Interviewer: What is the target, and where does the binder sit?

Designer: It is a bacterial protein of the histidine phosphatase family. The binder, a 92-residue miniprotein, covers part of its beta sheet and the arginine-bearing end of a neighbouring helix. All structures and outcomes here are computed predictions, unconfirmed by experiment.

Interviewer: The target sequence is: MADDQPPSAPVVIYLTRHAEKNSGPDPALSERGLLRARNIATMLRRAGIAHIYATPFRRAHQTAEALALRMSLTVESYDPGAQAAFARHLLALGGNALVVGHTDTLPELISLLGGTPGMPFLETDFDRVYQLVVAADGLVTTTLLASLP

The starting binder is: MVDKERIFEAVFEVLKDDFPKASDELLRKVVNSIKEALKKEIEFLEKRGLSQEQIEQTLFVHIEVNGNSEYGTYKTNGIFLQNPFDLSGYRQ

Computed backbone of the complex, before any changes:
């Protein structure tokens, strides 16, 4: 991937699937999902998060809400149908971010950022938190962390 | 130049948050037991251009407790750190 932007300071991007949800159309998080969202907020409280993004679904926004409240940030929607543009936006921001997406879209977004998505998601995989360390020279280190249930 | 001692203290403070019933002495032993792995990870991140503050924000130390894994503390960029002490009784 050619990068036509000037060298930038290192940035760290965190990516996770929405937490456990109820049934139905555009469902809210279940009680279990709300606990995980609070645990994600605790996990990332010292990670320097300056920007929070979620797809425009209730479950994705709710997954980020506890951290957003803690950090006095808003959860901004992003279009999962325009991930190449979103990846370029994230790399240009200059601040650490949390991104909440879905099993079918996160692997591509991680790859677009220069990371390594690893094994495909199972439907029961709610605990993956990808940490992408994007160095100034564009080299990306991927670490797979886990959120608490 | 990165101040590694400041980072060790930051890790200690996170462990106090996660294991509030544990004594400071026990948690200092835990930090000491993982100190060399932390140094290697700090040096790796420093080579990537991360500042002192960014390294402190980036480090995760995974503490596995015998018989029951304790996930969600910190994992240092893929380094699996074995905790030689059983902390299971000291969590909230």

How do they meet?

Designer: In binder helix 1, D17 forms salt bridges with target R45 and R46. Helix 2 and the following loop cover target P10, V133, A135, L139 and T141, while helix 3 reaches target Y14, M43 and L145.

Interviewer: The first round makes F44->L and R91->L in the binder. What happens?

Designer: Predicted binding is about the same, so the start remains the running best. In helix 2, F44 rests on target T141, and loop residue R91 grazes target L148. Neither leucine keeps a steady contact, suggesting these interactions contribute little.

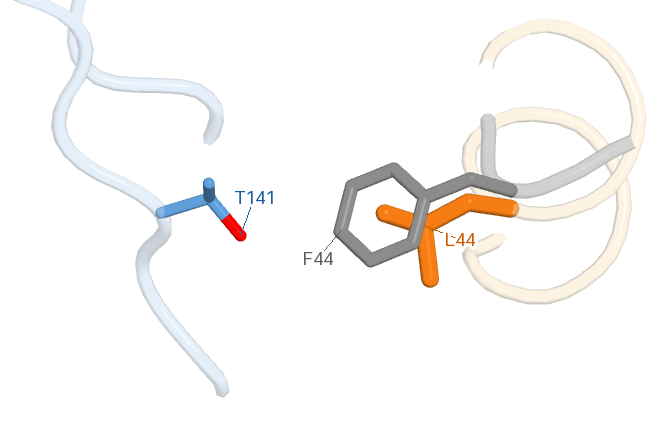
F44->L beside target T141, with the old side chain gray, the new one orange and the target blue. Dashes in these pictures mark polar contacts in a single prediction; the text follows the consensus of the predictions, so the two can differ.

Interviewer: What about S69->G and G72->V?

Designer: The pair comes out ahead in the prediction and becomes the running best. Neither new loop residue holds the target, and G72's faint contact with target L148 goes, though binder K75 now meets target T143. The benefit may come indirectly, through loop shape.

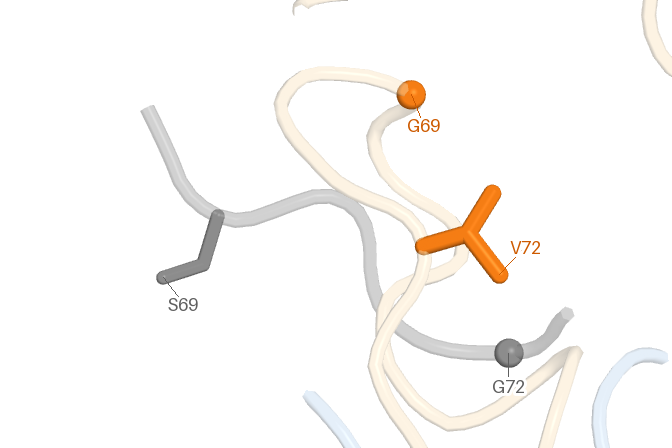
G72->V and S69->G, with the old binder laid onto the new pose.

Interviewer: And D18->F with G49->R?

Designer: Predicted binding is far weaker. In helix 1, D18 has a salt bridge to target R45, while loop residue G49 brushes target P10. The variant cannot be placed reliably. Losing the acid could matter, as could losing glycine's backbone freedom.

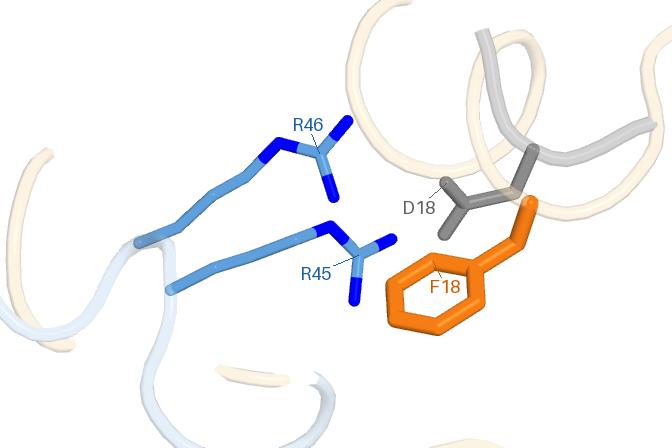
D18->F laid onto the earlier pose, near target R45 and R46.

Interviewer: How do D17->E, Q54->D and K75->R fare?

Designer: They are predicted to impair binding severely. In the running best, binder D17 pairs with target R46, Q54 in helix 3 hydrogen-bonds to the backbone of target P10, and binder K75 touches target T143. The shorter aspartate might not reach that backbone, but the variant's pose is too uncertain to tell.

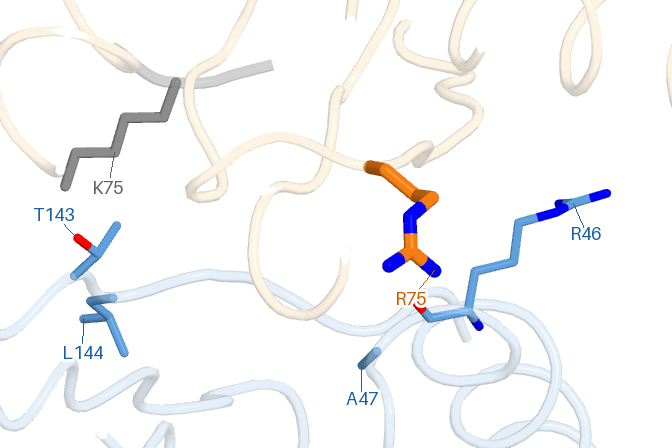
K75->R laid onto the earlier pose, with target R46, A47, T143 and L144.

Interviewer: What follows from D18->E, G49->D and L50->M?

Designer: Predicted affinity decreases sharply. In the loop, M50 keeps leucine's contacts with target P10 and V133, and D49 still skims P10. However, binder E18 loses the bridge to target R45, and binder K75 leaves target T143. Keeping a charge does not guarantee keeping its salt bridge.

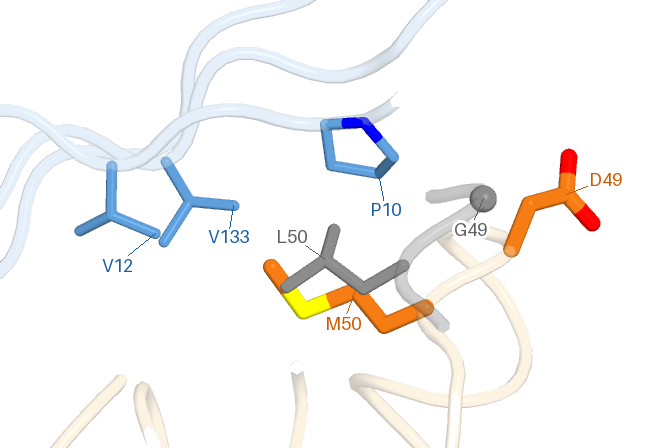
L50->M and G49->D beside target P10, V12 and V133.

Interviewer: The next round brings Y74->N and T76->D. What is the result?

Designer: Predicted binding is stronger, and both loop substitutions join the running best. Neither old residue has a steady contact. N74 now lightly touches target T141 and T142, while D76 stays free. Binder E64 gains target M43 as binder K75 loses target T143. These small changes do not clearly explain the gain.

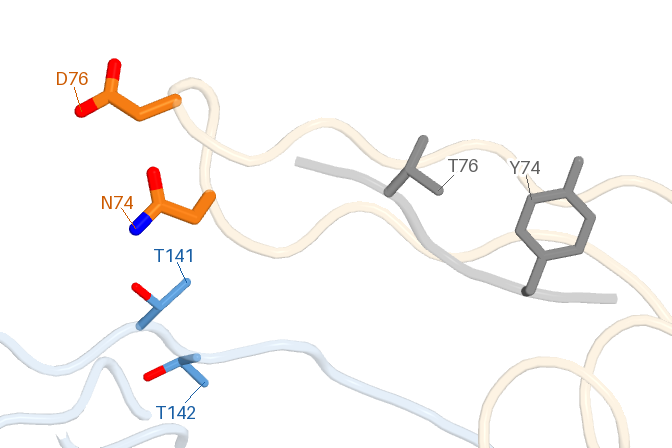
Y74->N and T76->D near target T141 and T142, with the old binder laid onto the new pose.

Interviewer: What do D18->E and L50->R do?

Designer: They come out far behind in the prediction, with no dependable pose. Binder D18 bridges target R45 and R46 by now, and binder L50 lies against target P10 and V133. A charged arginine probably suits that nonpolar patch poorly, though the longer acid may share the blame.

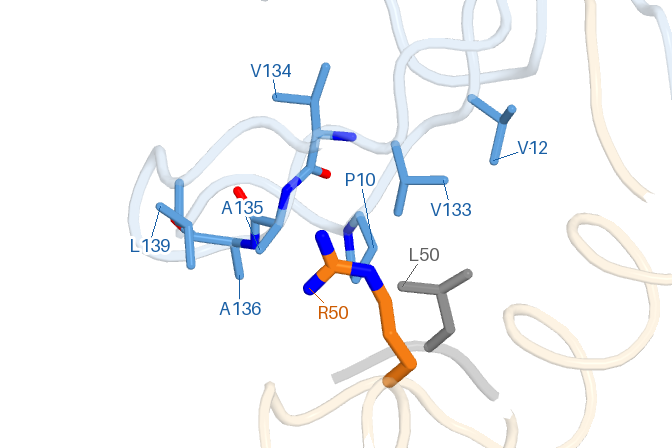
L50->R laid onto the earlier pose, near target P10, V12, V133 and A135.

Interviewer: And L50->Y with Q57->N?

Designer: This is predicted to destabilize the complex greatly. Y50 leaves target V133 and reaches toward target P7, A9 and A135, while N57 in helix 3 loses glutamine's contacts with target A47 and G48. The pose shifts, taking binder Q54 off target P10 and binder V61 off target Y14 and L44. Tyrosine's new hydrogen bonds to the target backbone apparently cannot compensate.

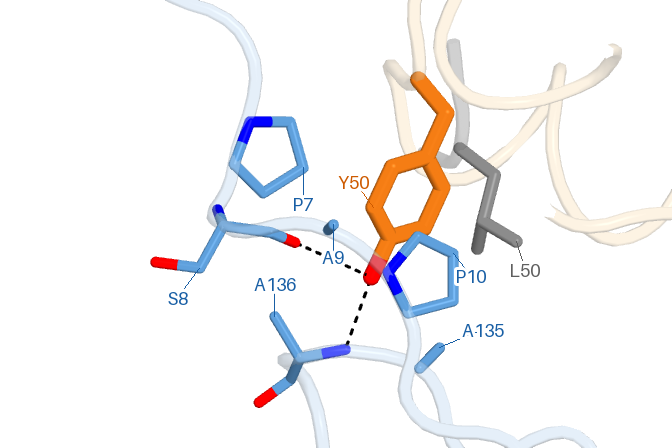
L50->Y among target P7, S8, A9, P10, A135 and A136, with the old binder laid onto the new pose.

Interviewer: How about L45->F and Q57->E?

Designer: Predicted binding is much weaker. F45 in helix 2 gains a contact with target V133, and E57 adds target R46 to A47 and G48. Yet the binder moves: its F60 leaves target R46 for Y14, M43 and L145, and its V61 loses target Y14 and L44. That may be a poorer seating for helix 3.

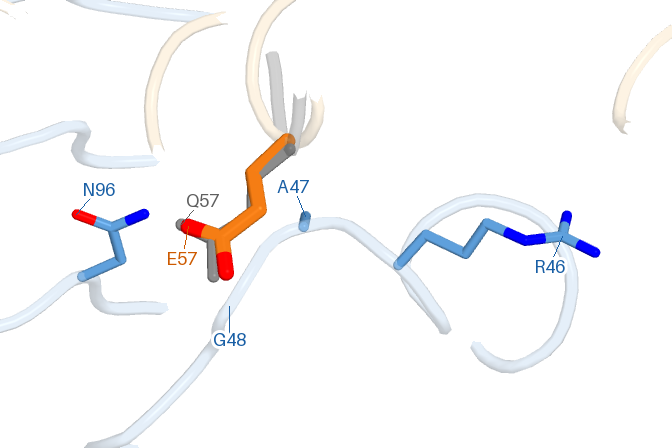
Q57->E beside target R46, A47, G48 and N96.

Interviewer: What happens with V65->I and N74->L?

Designer: Predicted affinity decreases. V65 in helix 3 sits against target M43 and L145, but isoleucine holds neither, and L74 loses asparagine's light contacts. Binder F60 again replaces V61 on target Y14. There may be little room for an extra carbon at binder position 65.

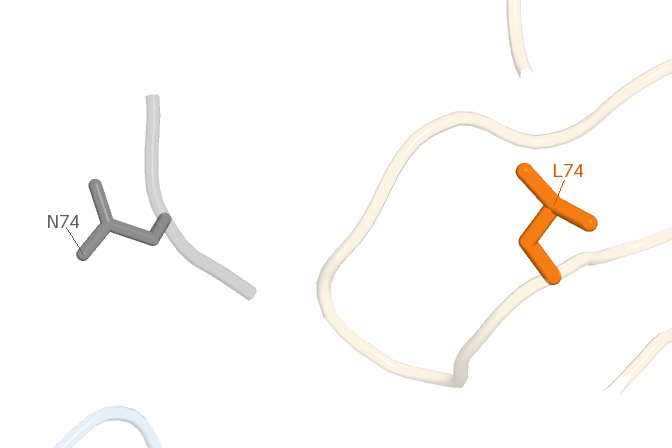
N74->L, with the old binder laid onto the new pose.

Interviewer: And D17->Q, Q57->R and F60->M?

Designer: They come out about level in the prediction and are not kept. Q17 trades the salt bridge to target R46 for a hydrogen bond, R57 still meets target A47 and G48, and M60 stays on target R46. Elsewhere, the loop after helix 3 gains contacts while the helix loses some, so effects may cancel.

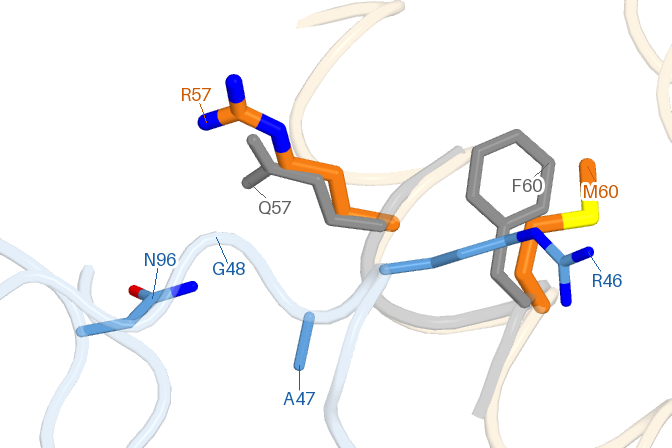
Q57->R and F60->M beside target R46, A47, G48 and N96.

Interviewer: What comes of R48->K and Q57->D?

Designer: They are predicted to impair binding heavily, leaving the pose unresolved. R48 in helix 2 lies along target A135 and L139, and binder Q57 along target A47 and G48. Both replacements are shorter, so lost reach is a plausible cause.

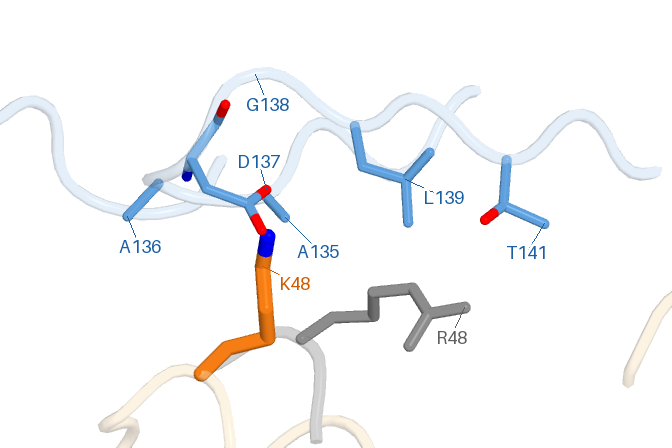
R48->K laid onto the earlier pose, near target A135, L139 and T141.

Interviewer: And R48->A with N68->D?

Designer: That pair comes out behind in the prediction. Alanine keeps target A135 but loses L139, and position 68 in helix 3 has no steady contact either way. As the pose shifts, binder L50 loses target V133. Arginine's long side chain may help seat the binder.

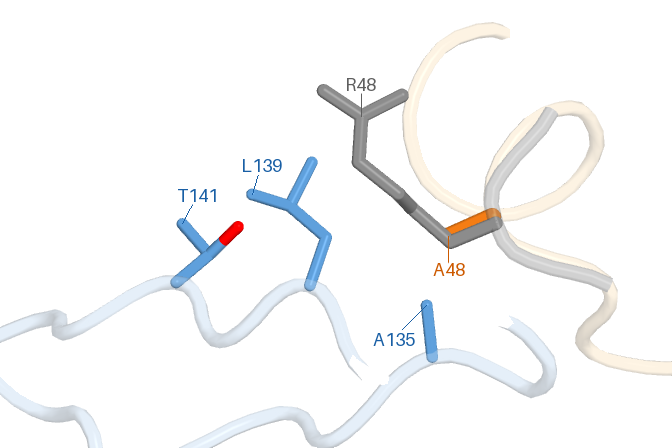
R48->A beside target A135, L139 and T141.

Interviewer: How do V61->F and Y71->M turn out?

Designer: Predicted affinity decreases steeply. Binder V61 nestles among target Y14, M43, L44 and A47, whereas phenylalanine holds none of them in the shifted pose. Loop position 71 has no steady partner before or after. The likeliest reading is that the ring is too large for this hydrophobic spot.

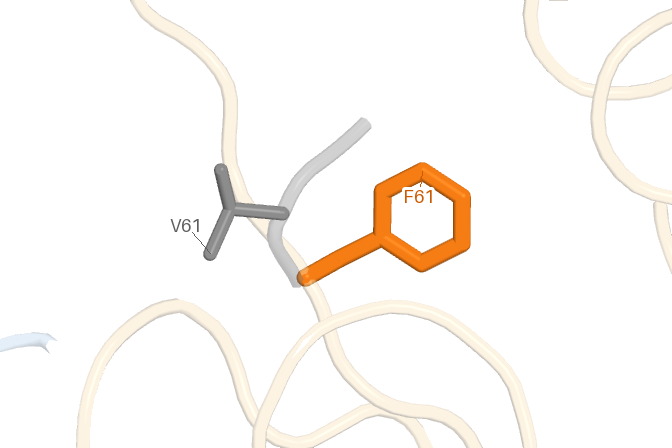
V61->F, with the old binder laid onto the new pose.

Interviewer: What about H62->Y and N83->F?

Designer: Predicted binding is weaker. H62 in helix 3 hydrogen-bonds to target Q131 and touches L145, while tyrosine meets target A146 instead. Binder V61 again slips off target Y14 and L44, and loop position 83 stays unengaged. Tyrosine may be too long to reproduce histidine's bond.

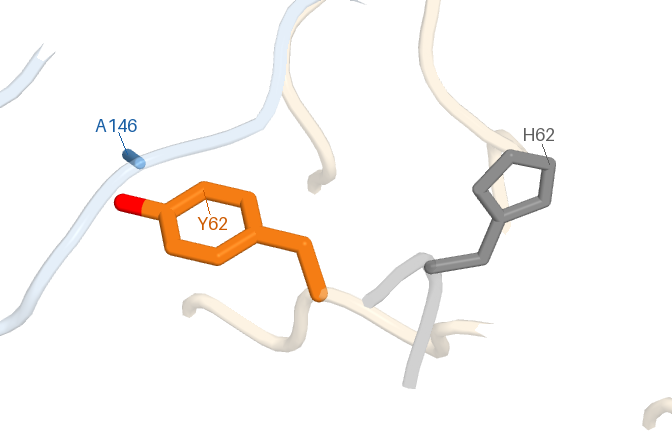
H62->Y beside target A146, with the old binder laid onto the new pose.

Interviewer: And the round with R48->W and F60->R?

Designer: It is predicted to destabilize the complex badly, and no reliable pose emerges. Tryptophan may fit poorly where binder R48 stretches along target A135 and L139. Binder F60 rests against target R46, so an arginine there could bring like charges together.

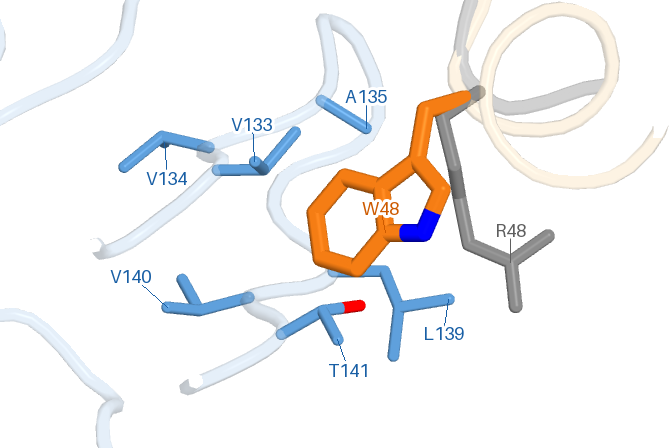
R48->W laid onto the earlier pose, near target V133, A135, L139 and T141.

Interviewer: What do E70->K, Y71->G and K75->E do?

Designer: They are predicted to stabilize the complex and enter the running best. In this loop, none of the old residues has a steady contact. Now E75 meets target T116 and T142, K70 grazes target L148, and G71 stays free. Backbone hydrogen bonds join binder E75 to target T142 and binder T73 to target L144, and binder V72 settles on target L145. This resembles pairing along a strand edge, though no single substitution can take the credit.

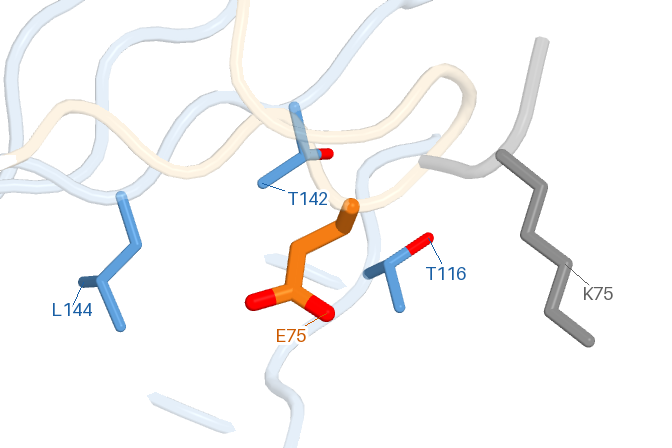
K75->E beside target T116, T142 and L144, with the old binder laid onto the new pose.

Interviewer: How about N74->Y and E75->K?

Designer: Predicted binding is far weaker. Y74 leans on target T143 and L145, but K75 loses target T116 and T142, including the backbone bond. The pose shifts, and binder D18 loses both target arginines. Tyrosine's bulk, the charge reversal or both may be responsible.

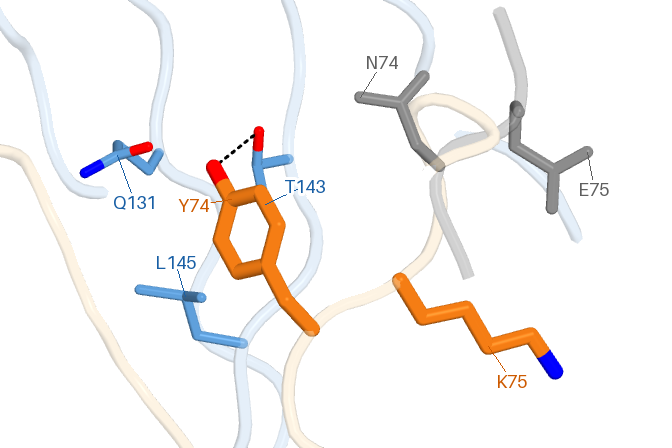
E75->K and N74->Y near target Q131, T143 and L145, with the old binder laid onto the new pose.

Interviewer: Which design is best overall?

Designer: The one carrying S69->G, E70->K, Y71->G, G72->V, Y74->N, K75->E and T76->D, all in the loop after helix 3. It comes out far ahead of the start in the prediction, with a confidently modelled interface. Its sequence is: MVDKERIFEAVFEVLKDDFPKASDELLRKVVNSIKEALKKEIEFLEKRGLSQEQIEQTLFVHIEVNGNGKGVTNEDNGIFLQNPFDLSGYRQ

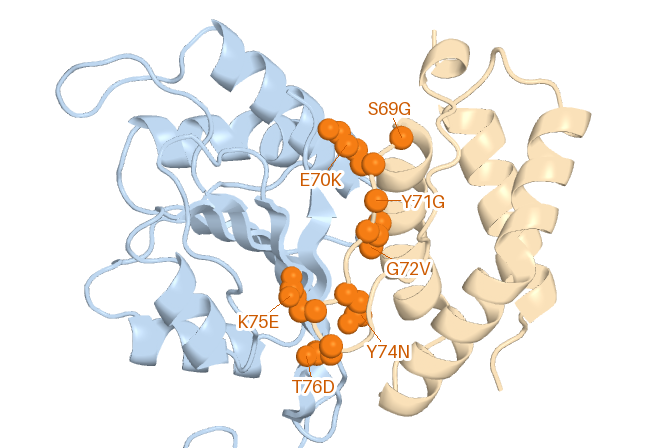
The final complex, with the target pale blue, the binder pale orange and side chains that differ from the start as orange spheres.

Interviewer: So what does this target want from a binder?

Designer: Since substitutions come in groups, each preference is an inference. The predictions favor modest nonpolar side chains: binder V61 among target Y14, M43, L44 and A47, binder V65 on target L145, and binder L50 on target P10 and V133. Around these, they favor aspartates at binder 17 and 18 facing target R45 and R46, binder R48 along target A135 and L139, hydrogen bonds from binder Q54 and H62, and a long, non-acidic side chain at binder 57. They also favor a loop that runs along target T141 to L145 and bonds to its backbone, here with binder V72, N74, E75 and D76.

They disfavor large rings at binder 48, 50, 61 and 74, arginine on the nonpolar patch or facing target R46, and even mild swaps like D18->E that alter a side chain's reach.